The surface this nanobody covers is a largely hydrophobic stretch of helices and neighboring loops on a PadR family transcriptional regulator from a Candidatus Heimdallarchaeota archaeon. Every structure and outcome here is computed, and nothing is measured.

Target sequence: MERKHPHRPMSPFRPHMPFGPKLVKELSRLVFLWTISEESEGITGYELQKNYQAKQTTVYRVLKGMEDKELLTSEETIVKGRAQRLYKITDKGNEHLVELREKWTTRIAFLTEITPFGKHPPPIFRRRSRIHDYLNKVETKEEMLEFLDEYKNHINRRKTQLESRIKHYEENLVKLDEISKKVSEKETFDQEDKEQLVQEYFK

Starting binder: EVQLVESGGGLVQTGGSLRLSCTASGSLRAFPILGWYRQVPGTQYELVAGITLVDITRYEDSVKGRFTISRDNAKNTLYLQMNSLKPEDTGMYYCAGINVFNFGTSWGQGTQVTVSS

Structure prediction before any mutation:
């Protein structure tokens, strides 16, 4: 069974993209712990659920996991005639929050380069909603033809952008294959080797 | 699911300023990556500015030094302060984010910015 050390840097690249279930769990822990740390009088799981509009099962599973690790304490209280648990962060929780924020600084910065926020356009479905509203107001043949031309131009630009992204990824894969070969050919890999590769290929 | 709504657009003369707002229906921390995109009709969307959960910002080169992205988590509002506006800044501006719980992209309906000569 593979051992894991909770304080080691996590690889920013998991097999099924950084958005897999483990990544979602870690981000959920980060955001809940951060919110709780800002609530000196505590916060309930219901309040967290409302703030994040997250599934109830996700909220309580993450909270229980953090409480089991002593990152949180909780106490029962009565809110509007119902028992609820009020959560507060511990000193251990604050230390873990610092660790999570540091880990995610690097990972999130990288994600801004490769996610929809970078140079990628919004999903076409968002434009579909506004298209429906516009088409309800189209009254002439000329207006319809103008719309169709604009829509075709929009689709062509998105197609070209996707082709450019594919080309960019293909170039990156070739570069990474070259780096992998150079690393595999070395008998040892020290700090000087790492610095040379970073300078040559990751400047 | 937390929704995003833009406001603050309008008509302004070259050299003027506008402040765009993007109000979330819940916690802004639901979006580890938030940003502003813009589109001139008939063109592709482009990122204008982005901000992360850990306050790392990124700006499109043509707006650096003129635009500032910021957020107020207490008000659940993302801002774009736009100074020294130019006619080429004209377009529809959208607030967008990646939601932590479904990793889907959320977009607002947009707010129009028009910069006259």
């Amino acid at each position: 069974m593979e051992r894991k050390h909770p304080h080691r840097p996590m690889s920013p690249f998991r097999p099924h993209m950084p958005f897999g279930p483990k990544l979602v769990k870690e981000l959920s822990r980060l955001v809940f712990l951060w919110t709780i740390s800002e609530e000196s009088e505590g916060i309930t799981g219901y309040e967290l659920q409302k703030n994040y509009q997250a599934k109830q099962t996700t909220v309580y599973r993450v909270l229980k996991g953090m409480e089991d690790k002593e990152l949180l304490t909780s106490e029962e209280t009565i809110v509007k005639g119902r028992a609820q648990r009020l959560y507060k962060i511990t000193d251990k929780g604050n230390e873990h929050l610092v660790e999570l924020r540091e880990k995610w600084t690097t990972r999130i910065a990288f994600l801004t380069e490769i996610t929809p926020f970078g140079k990628h356009p919004p999903p076409i479905f968002r434009r579909r909603s506004r298209i429906h509203d516009y088409l309800n107001k189209v009254e002439t043949k000329e207006e319809m033809l103008e719309f169709l031309d604009e829509y075709k131009n929009h689709i062509n630009r998105r197609k070209t952008q996707l082709e450019s992204r594919i080309k960019h990824y293909e170039e990156n894969l070739v570069k990474l294959d070259e780096i992998s070969k150079k690393v595999s050919e070395k008998e040892t890999f020290d700090q000087e080797d790492k610095e040379q590769l970073v300078q040559e290929y990751f400047k | 699911e937390v929704q995003l709504v833009e406001s603050g657009g309008g008509l302004v003369q070259t050299g003027g300023s506008l402040r765009l707002s993007c109000t979330a229906s819940g916690s802004l921390r639901a979006f580890p990556i938030l940003g502003w995109y813009r589109q001139v009709p008939g063109t592709q969307y482009e990122l204008v500015a982005g901000i992360t959960l850990v306050d790392i910002t990124r700006y499109e080169d043509s707006v650096k030094g003129r635009f500032t992205i910021s957020r107020d988590n207490a008000k659940n509002t993302l801002y774009l302060q736009m100074n020294s506006l130019k006619p080429e800044d004209t377009g529809m501006y959208y607030c967008a984010g990646i939601n932590v719980f479904n990793f889907g992209t959320s977009w607002g309906q947009g707010t129009q910015v028009t910069v006259s000569s």

Numbering is sequential along each chain, not by an antibody scheme. At the start, the binder's CDR1 lies by target Trp34 and Tyr52, CDR2 follows the target helix from Thr105 to Glu113, and CDR3 reaches target Val24, Leu27 and Phe32. The framework meets target Gln53 and the loop around Phe117. Each trial mutates the best design so far and is compared with it.

Introducing Gly26→Phe, Phe101→Gly and Phe103→Leu into the binder decreases its predicted affinity. In CDR3, Phe101 rests against target Ser28, Phe32, Tyr52, Ala54 and Thr58, whereas glycine only grazes the stretch from Tyr52 to Lys55. Phe26 in CDR1 leans on target Gln53, and Leu103 keeps target Val24 and adds Thr58. The binder adopts a different pose, plausibly because the ring at 101 is gone. The starting design stays.

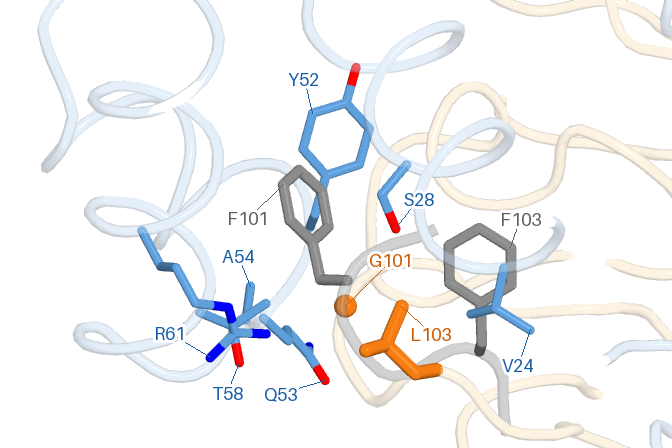
Phe101→Gly and Phe103→Leu near target Val24, Tyr52 and Thr58, with the old binder laid onto the new pose, old side chains gray, new ones orange and target residues blue. Dashes in these pictures mark polar contacts in a single prediction; the text counts only contacts that most of the models share.

Consider Arg29→Leu, Ile33→Val and Val54→Phe, which together are predicted to improve binding. In CDR2, Val54 touches only target Thr105, while phenylalanine settles among Leu30, Trp34, Arg101, Trp104, Thr105 and Ile108. In CDR1, Leu29 gives up a salt bridge to target Glu38 but keeps Val31, Trp34 and Tyr52. The pose shifts, and position 33 moves from target Phe117 to Leu111 and Thr112. Filling the greasy pocket at 54 is a likely benefit, though it is not isolated. All three mutations carry forward.

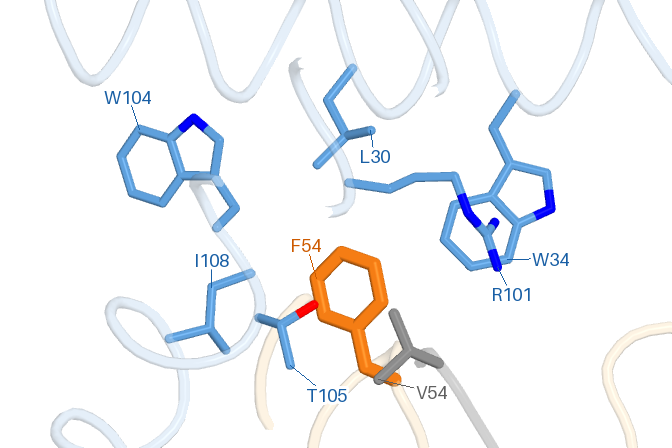
Val54→Phe among target Leu30, Trp34, Arg101, Trp104, Thr105 and Ile108.

The Pro32→Thr, Phe101→Arg variant loses much of its predicted affinity. Thr32 in CDR1 keeps proline's contact with target Ile108 and adds Leu111. Arg101 retains only target Ala54, leaving Phe32 and Tyr52 behind, and the pose shifts. A charged side chain probably suits this aromatic patch poorly. Neither mutation is kept.

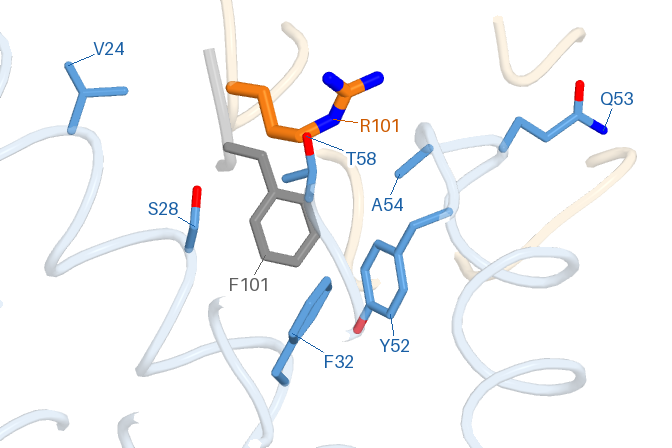
Phe101→Arg near target Phe32, Tyr52 and Ala54.

Phe54→Ile, Ile56→Val and Phe101→Val are predicted to be unfavorable against this target. Each shrinks a hydrophobic side chain. Ile54 holds only target Trp34 and Thr105, Val56 in CDR2 loses Thr105 but keeps Ala109, and Val101 reaches only Phe32 and Tyr52. The shifted CDR3 gains hydrogen bonds to target Ser28 and the Tyr52 backbone, apparently too little to repay the lost packing. The set is dropped.

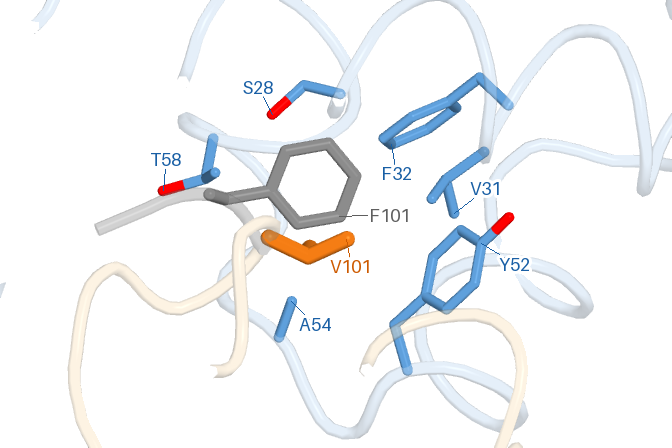
Phe101→Val beside target Phe32 and Tyr52.

Introducing Leu29→Phe and Val33→Ile lowers the computed affinity. Phe29 stays on target Trp34 and Tyr52 but loses Val31. Ile33 keeps target Thr112 and trades Leu111 for Phe19, Ile108 and Phe117. The pose shifts and binder Leu53 leaves target Ile108, so the extra bulk in CDR1 may displace neighboring contacts. Leu29 and Val33 remain.

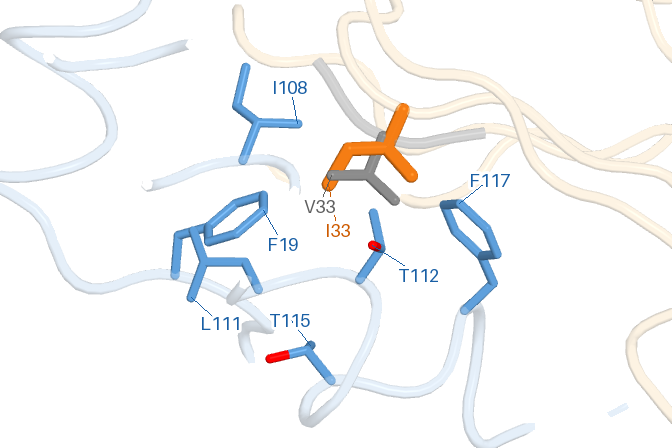
Val33→Ile near target Phe19, Ile108, Leu111, Thr112 and Phe117.

Consider Pro32→Ala, Phe54→Tyr and Phe103→Gln, which are expected to worsen binding greatly. Tyr54 preserves the phenylalanine's contacts and adds a hydrogen bond to the backbone of target Arg101. Ala32, however, loses target Ile108 and only brushes its surroundings. Phe103 lies against target Phe19, Val24, Leu27 and Leu111, while polar glutamine meets just Met17 and Val24. Thinner hydrophobic cover in a shifted pose may explain the loss. None is retained.

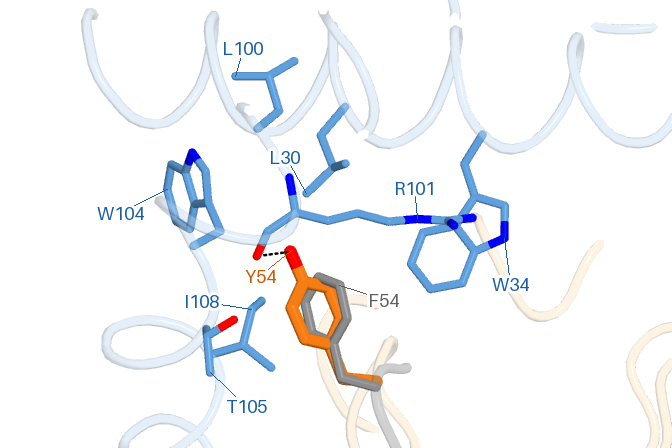
Phe54→Tyr among target Trp34, Arg101, Trp104 and Ile108.

The Arg58→Lys, Phe101→Leu variant loses predicted affinity. Lys58 in CDR2 keeps the salt bridge to target Glu113 without arginine's close packing against it. Leu101 holds target Phe32, Tyr52 and Ala54 but lets go of Ser28 and Thr58. As the pose shifts, binder Leu29 also leaves target Tyr52. The cost cannot be assigned to either mutation, and the pair is set aside.

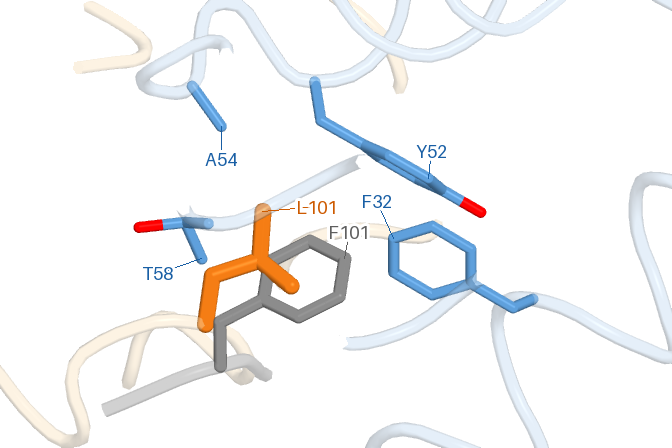
Phe101→Leu near target Phe32, Tyr52, Ala54 and Thr58, with the old binder laid onto the new pose.

Leu29→Phe, Val33→Arg and Phe54→Ile are predicted to be strongly unfavorable. No reliable complex emerges, so there are no new contacts to read. Arg33 would put a charge where valine meets target Leu111 and Thr112, and the other two mutations have already appeared in designs predicted to be weaker. The best design so far is unchanged.

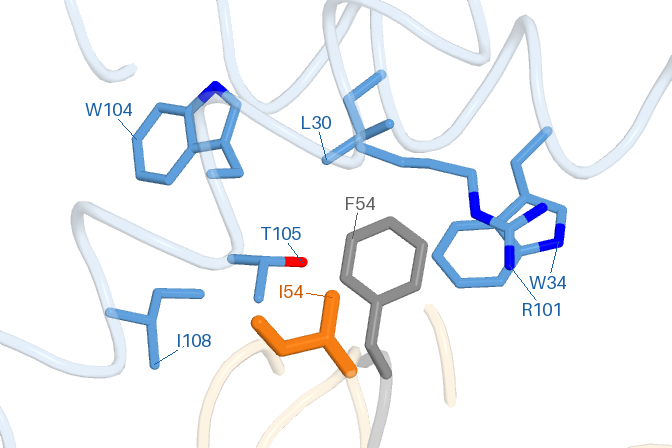
Phe54→Ile with target Leu30, Trp34, Trp104 and Ile108.

Introducing Leu53→Trp, Arg58→Ser and Thr105→Tyr reduces the modelled affinity. Trp53 in CDR2 keeps target Trp34 and exchanges Ile108 for Leu27, Leu30 and Val31. The pose shifts and neighboring Phe54 loses target Leu30 and Ile108, suggesting that the two rings compete for room. Ser58 forfeits the salt bridge to target Glu113. Tyr105 in CDR3 reaches target Phe117 and Pro122, where threonine has no lasting contact. All three are discarded.

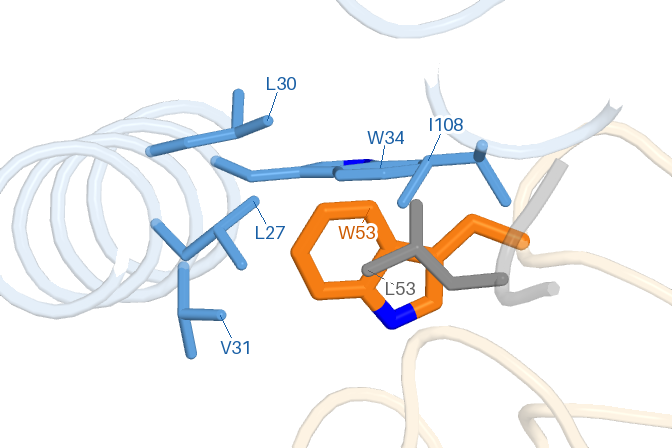
Leu53→Trp near target Leu27, Leu30, Val31, Trp34 and Ile108.

Consider Pro32→Leu, Phe101→Leu and Thr105→Ala, which are predicted to improve binding. Leu32 extends beyond target Ile108 to Leu27 and Leu111, and little Ala105 tucks against target Pro116 and Phe117. The framework engages the same loop, with binder Tyr37 hydrogen bonding to the backbone of target Ile114 and binder Trp107 meeting target Thr115. Leu101 touches only target Ser28 and Phe32. Because it also appeared in a design predicted to be weaker, the gain more plausibly comes from its partners. All three carry forward.

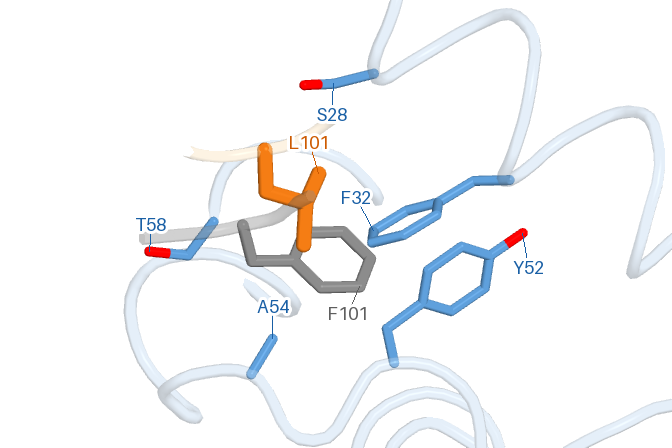
Phe101→Leu near target Ser28, Phe32 and Tyr52.

The Arg58→Asn, Phe103→Met variant gains predicted affinity. Asn58 gives up the salt bridge to target Glu113, stays against Thr112 and hydrogen bonds to its backbone, while binder Leu47 now reaches Glu113. Met103 keeps target Phe19 and Val24 but releases Pro18 and Leu27. A short polar group at 58 and a flexible hydrophobe at 103 may seat more comfortably, though their effects are not separated. This becomes the best design so far.

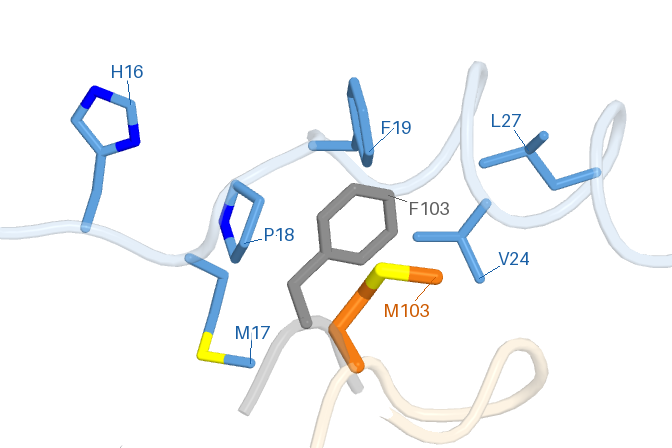
Phe103→Met near target Pro18, Phe19, Val24 and Leu27.

Gly50→Arg, Phe54→Tyr and Gly104→Leu are computed to be highly unfavorable. In CDR2, Gly50 merely skims target Thr112, whereas arginine bonds to its backbone and forms a salt bridge with Glu113. Tyr54 again bonds to the backbone of target Arg101 but loses Leu30, and Leu104 in CDR3 scarcely reaches the target. The pose shifts, pulling binder Tyr37 off target Ile114 and Thr115, and binder Val33 off Leu111. Bulk in place of glycine may prevent close seating despite the new polar bonds. None is kept.

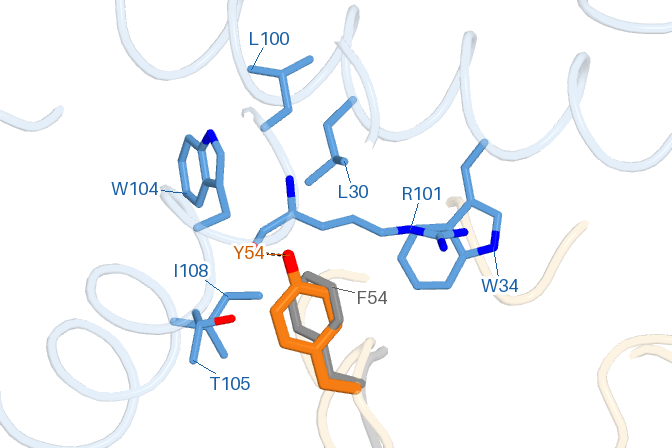
Phe54→Tyr near target Leu30, Trp34 and Arg101, with the old binder laid onto the new pose.

Introducing Leu32→Trp and Asn58→Phe sharply decreases the predicted affinity, and the binder finds no dependable placement. Leu32 fits among target Phe19, Leu27 and Leu111, where tryptophan may be too large. Phenylalanine's side chain cannot make the hydrogen bond that asparagine can offer the backbone of target Thr112. Either could be responsible, and both are dropped.

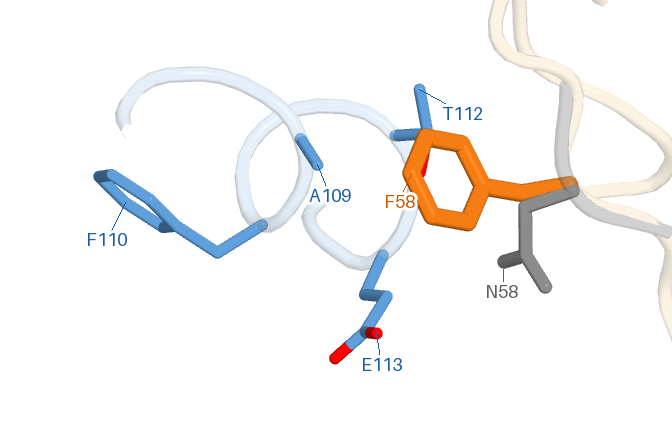
Asn58→Phe near target Thr112 and Glu113, with the variant laid onto the earlier design's pose.

Consider Leu32→Gly, Ile51→Val and Phe54→Met, which are expected to weaken binding severely. Again the complex is too uncertain to interpret. Ile51 in CDR2 hardly meets the target, so the likelier causes are removing leucine from beside target Leu27 and Leu111 and taking the ring from the pocket by target Trp34 and Trp104. The best design so far stands.

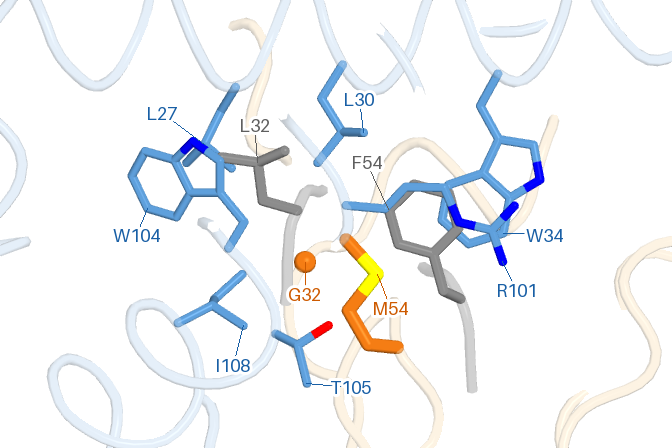
Phe54→Met and Leu32→Gly with target Leu27, Trp34, Trp104 and Ile108.

The Leu29→Thr, Val100→Thr variant loses computed affinity. Thr29 replaces leucine's packing against target Trp34 and Tyr52 with a hydrogen bond to Tyr52. Thr100 in CDR3 touches target Leu27 and Val31 just as valine does, but brings a hydroxyl to an oily surface. Both sites probably prefer nonpolar carbon, and Leu29 and Val100 stay.

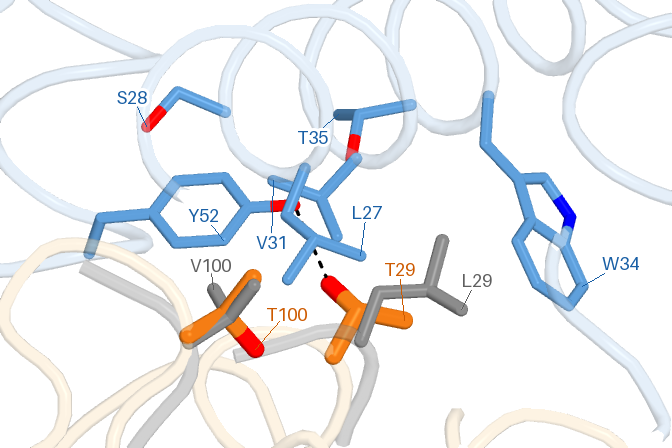
Val100→Thr and Leu29→Thr near target Leu27, Val31, Trp34 and Tyr52.

Leu29→Glu and Ile56→Tyr are predicted to be very unfavorable. Glu29 rests against target Trp34 and hydrogen bonds to it, but loses Tyr52 and sits near the like charge of Glu38. Tyr56 swaps target Thr105 for Ala109, and nearby binder Asn58 loses its hold on target Thr112. Charge repulsion and a disturbed CDR2 may both contribute. Neither mutation carries forward.

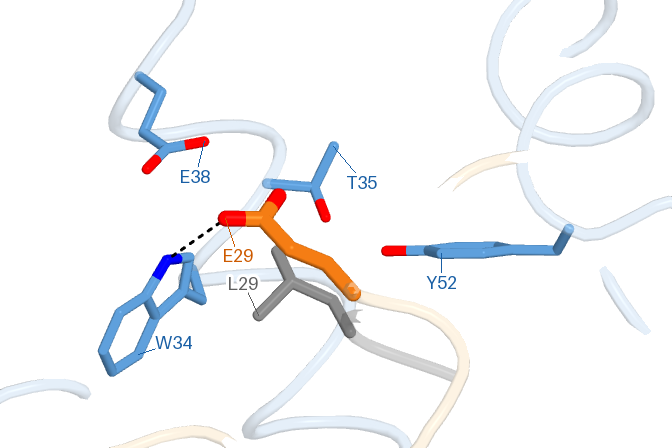
Leu29→Glu near target Trp34, Glu38 and Tyr52.

Introducing Val33→Gly, Met103→Phe and Ala105→Leu greatly decreases the predicted affinity. Gly33 loses target Leu111 and Thr112, and Leu105 fails to hold alanine's place by target Pro116 and Phe117. Phe103 keeps target Phe19 and trades Val24 for Met17, Pro18 and Leu27. In the shifted pose, binder Tyr37 leaves target Ile114 and Thr115, and binder Leu32 leaves Leu111. The broader contact at 103 apparently cannot offset these losses, and the set is dropped.

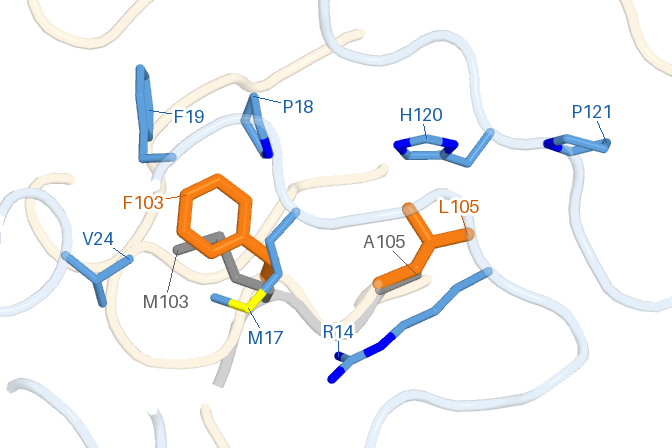
Met103→Phe and Ala105→Leu near target Met17, Pro18, Phe19 and Val24, with the old binder laid onto the new pose.

The best design overall carries Arg29→Leu, Pro32→Leu, Ile33→Val, Val54→Phe, Arg58→Asn, Phe101→Leu, Phe103→Met and Thr105→Ala. It is predicted to bind far better than the start, with a confidently modelled interface.

Final binder: EVQLVESGGGLVQTGGSLRLSCTASGSLLAFLVLGWYRQVPGTQYELVAGITLFDITNYEDSVKGRFTISRDNAKNTLYLQMNSLKPEDTGMYYCAGINVLNMGASWGQGTQVTVSS

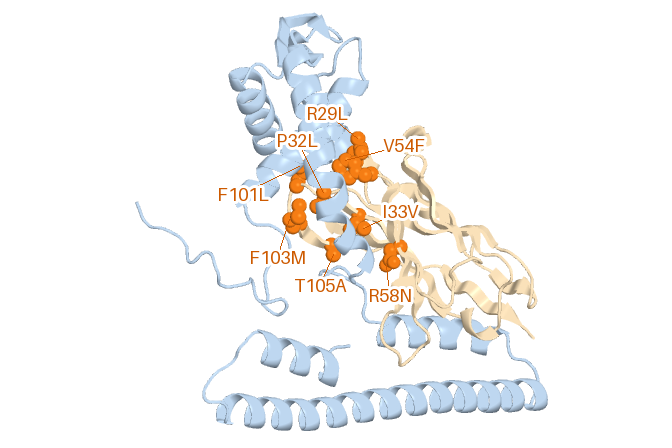
The whole final complex, with the target pale blue, the binder pale orange and the side chains that differ from the start as orange spheres.

The predictions favor well-fitted hydrophobic side chains against this target, although every preference is inferred from mutations made in groups. Binder position 54 does best with phenylalanine in the pocket around target Leu30, Trp34, Trp104 and Ile108. In CDR1, the favored residues are Leu29 against target Trp34 and Tyr52, Leu32 among target Phe19, Leu27 and Leu111, and Val33 by target Leu111 and Thr112. CDR3 needs nonpolar residues: Val100 at target Leu27 and Val31, leucine or phenylalanine at 101 by target Phe32, Met103 at target Phe19 and Val24, and a small Ala105 against target Pro116 and Phe117.

The favored hydrogen bonds run largely to the target's backbone, from binder Asn58 to Thr112, from binder Tyr37 to Ile114, and from the binder's N-terminus and CDR1 to Asn51 and Gln53. The starting salt bridges appear dispensable. The predictions argue against an acid near target Glu38, polar or charged groups on the hydrophobic patches, glycine in place of a packed side chain, and added bulk at binder positions 50, 53 and 56 or a ring at 32 or 58. A new contact seems worth little if it moves the binder off those it already makes.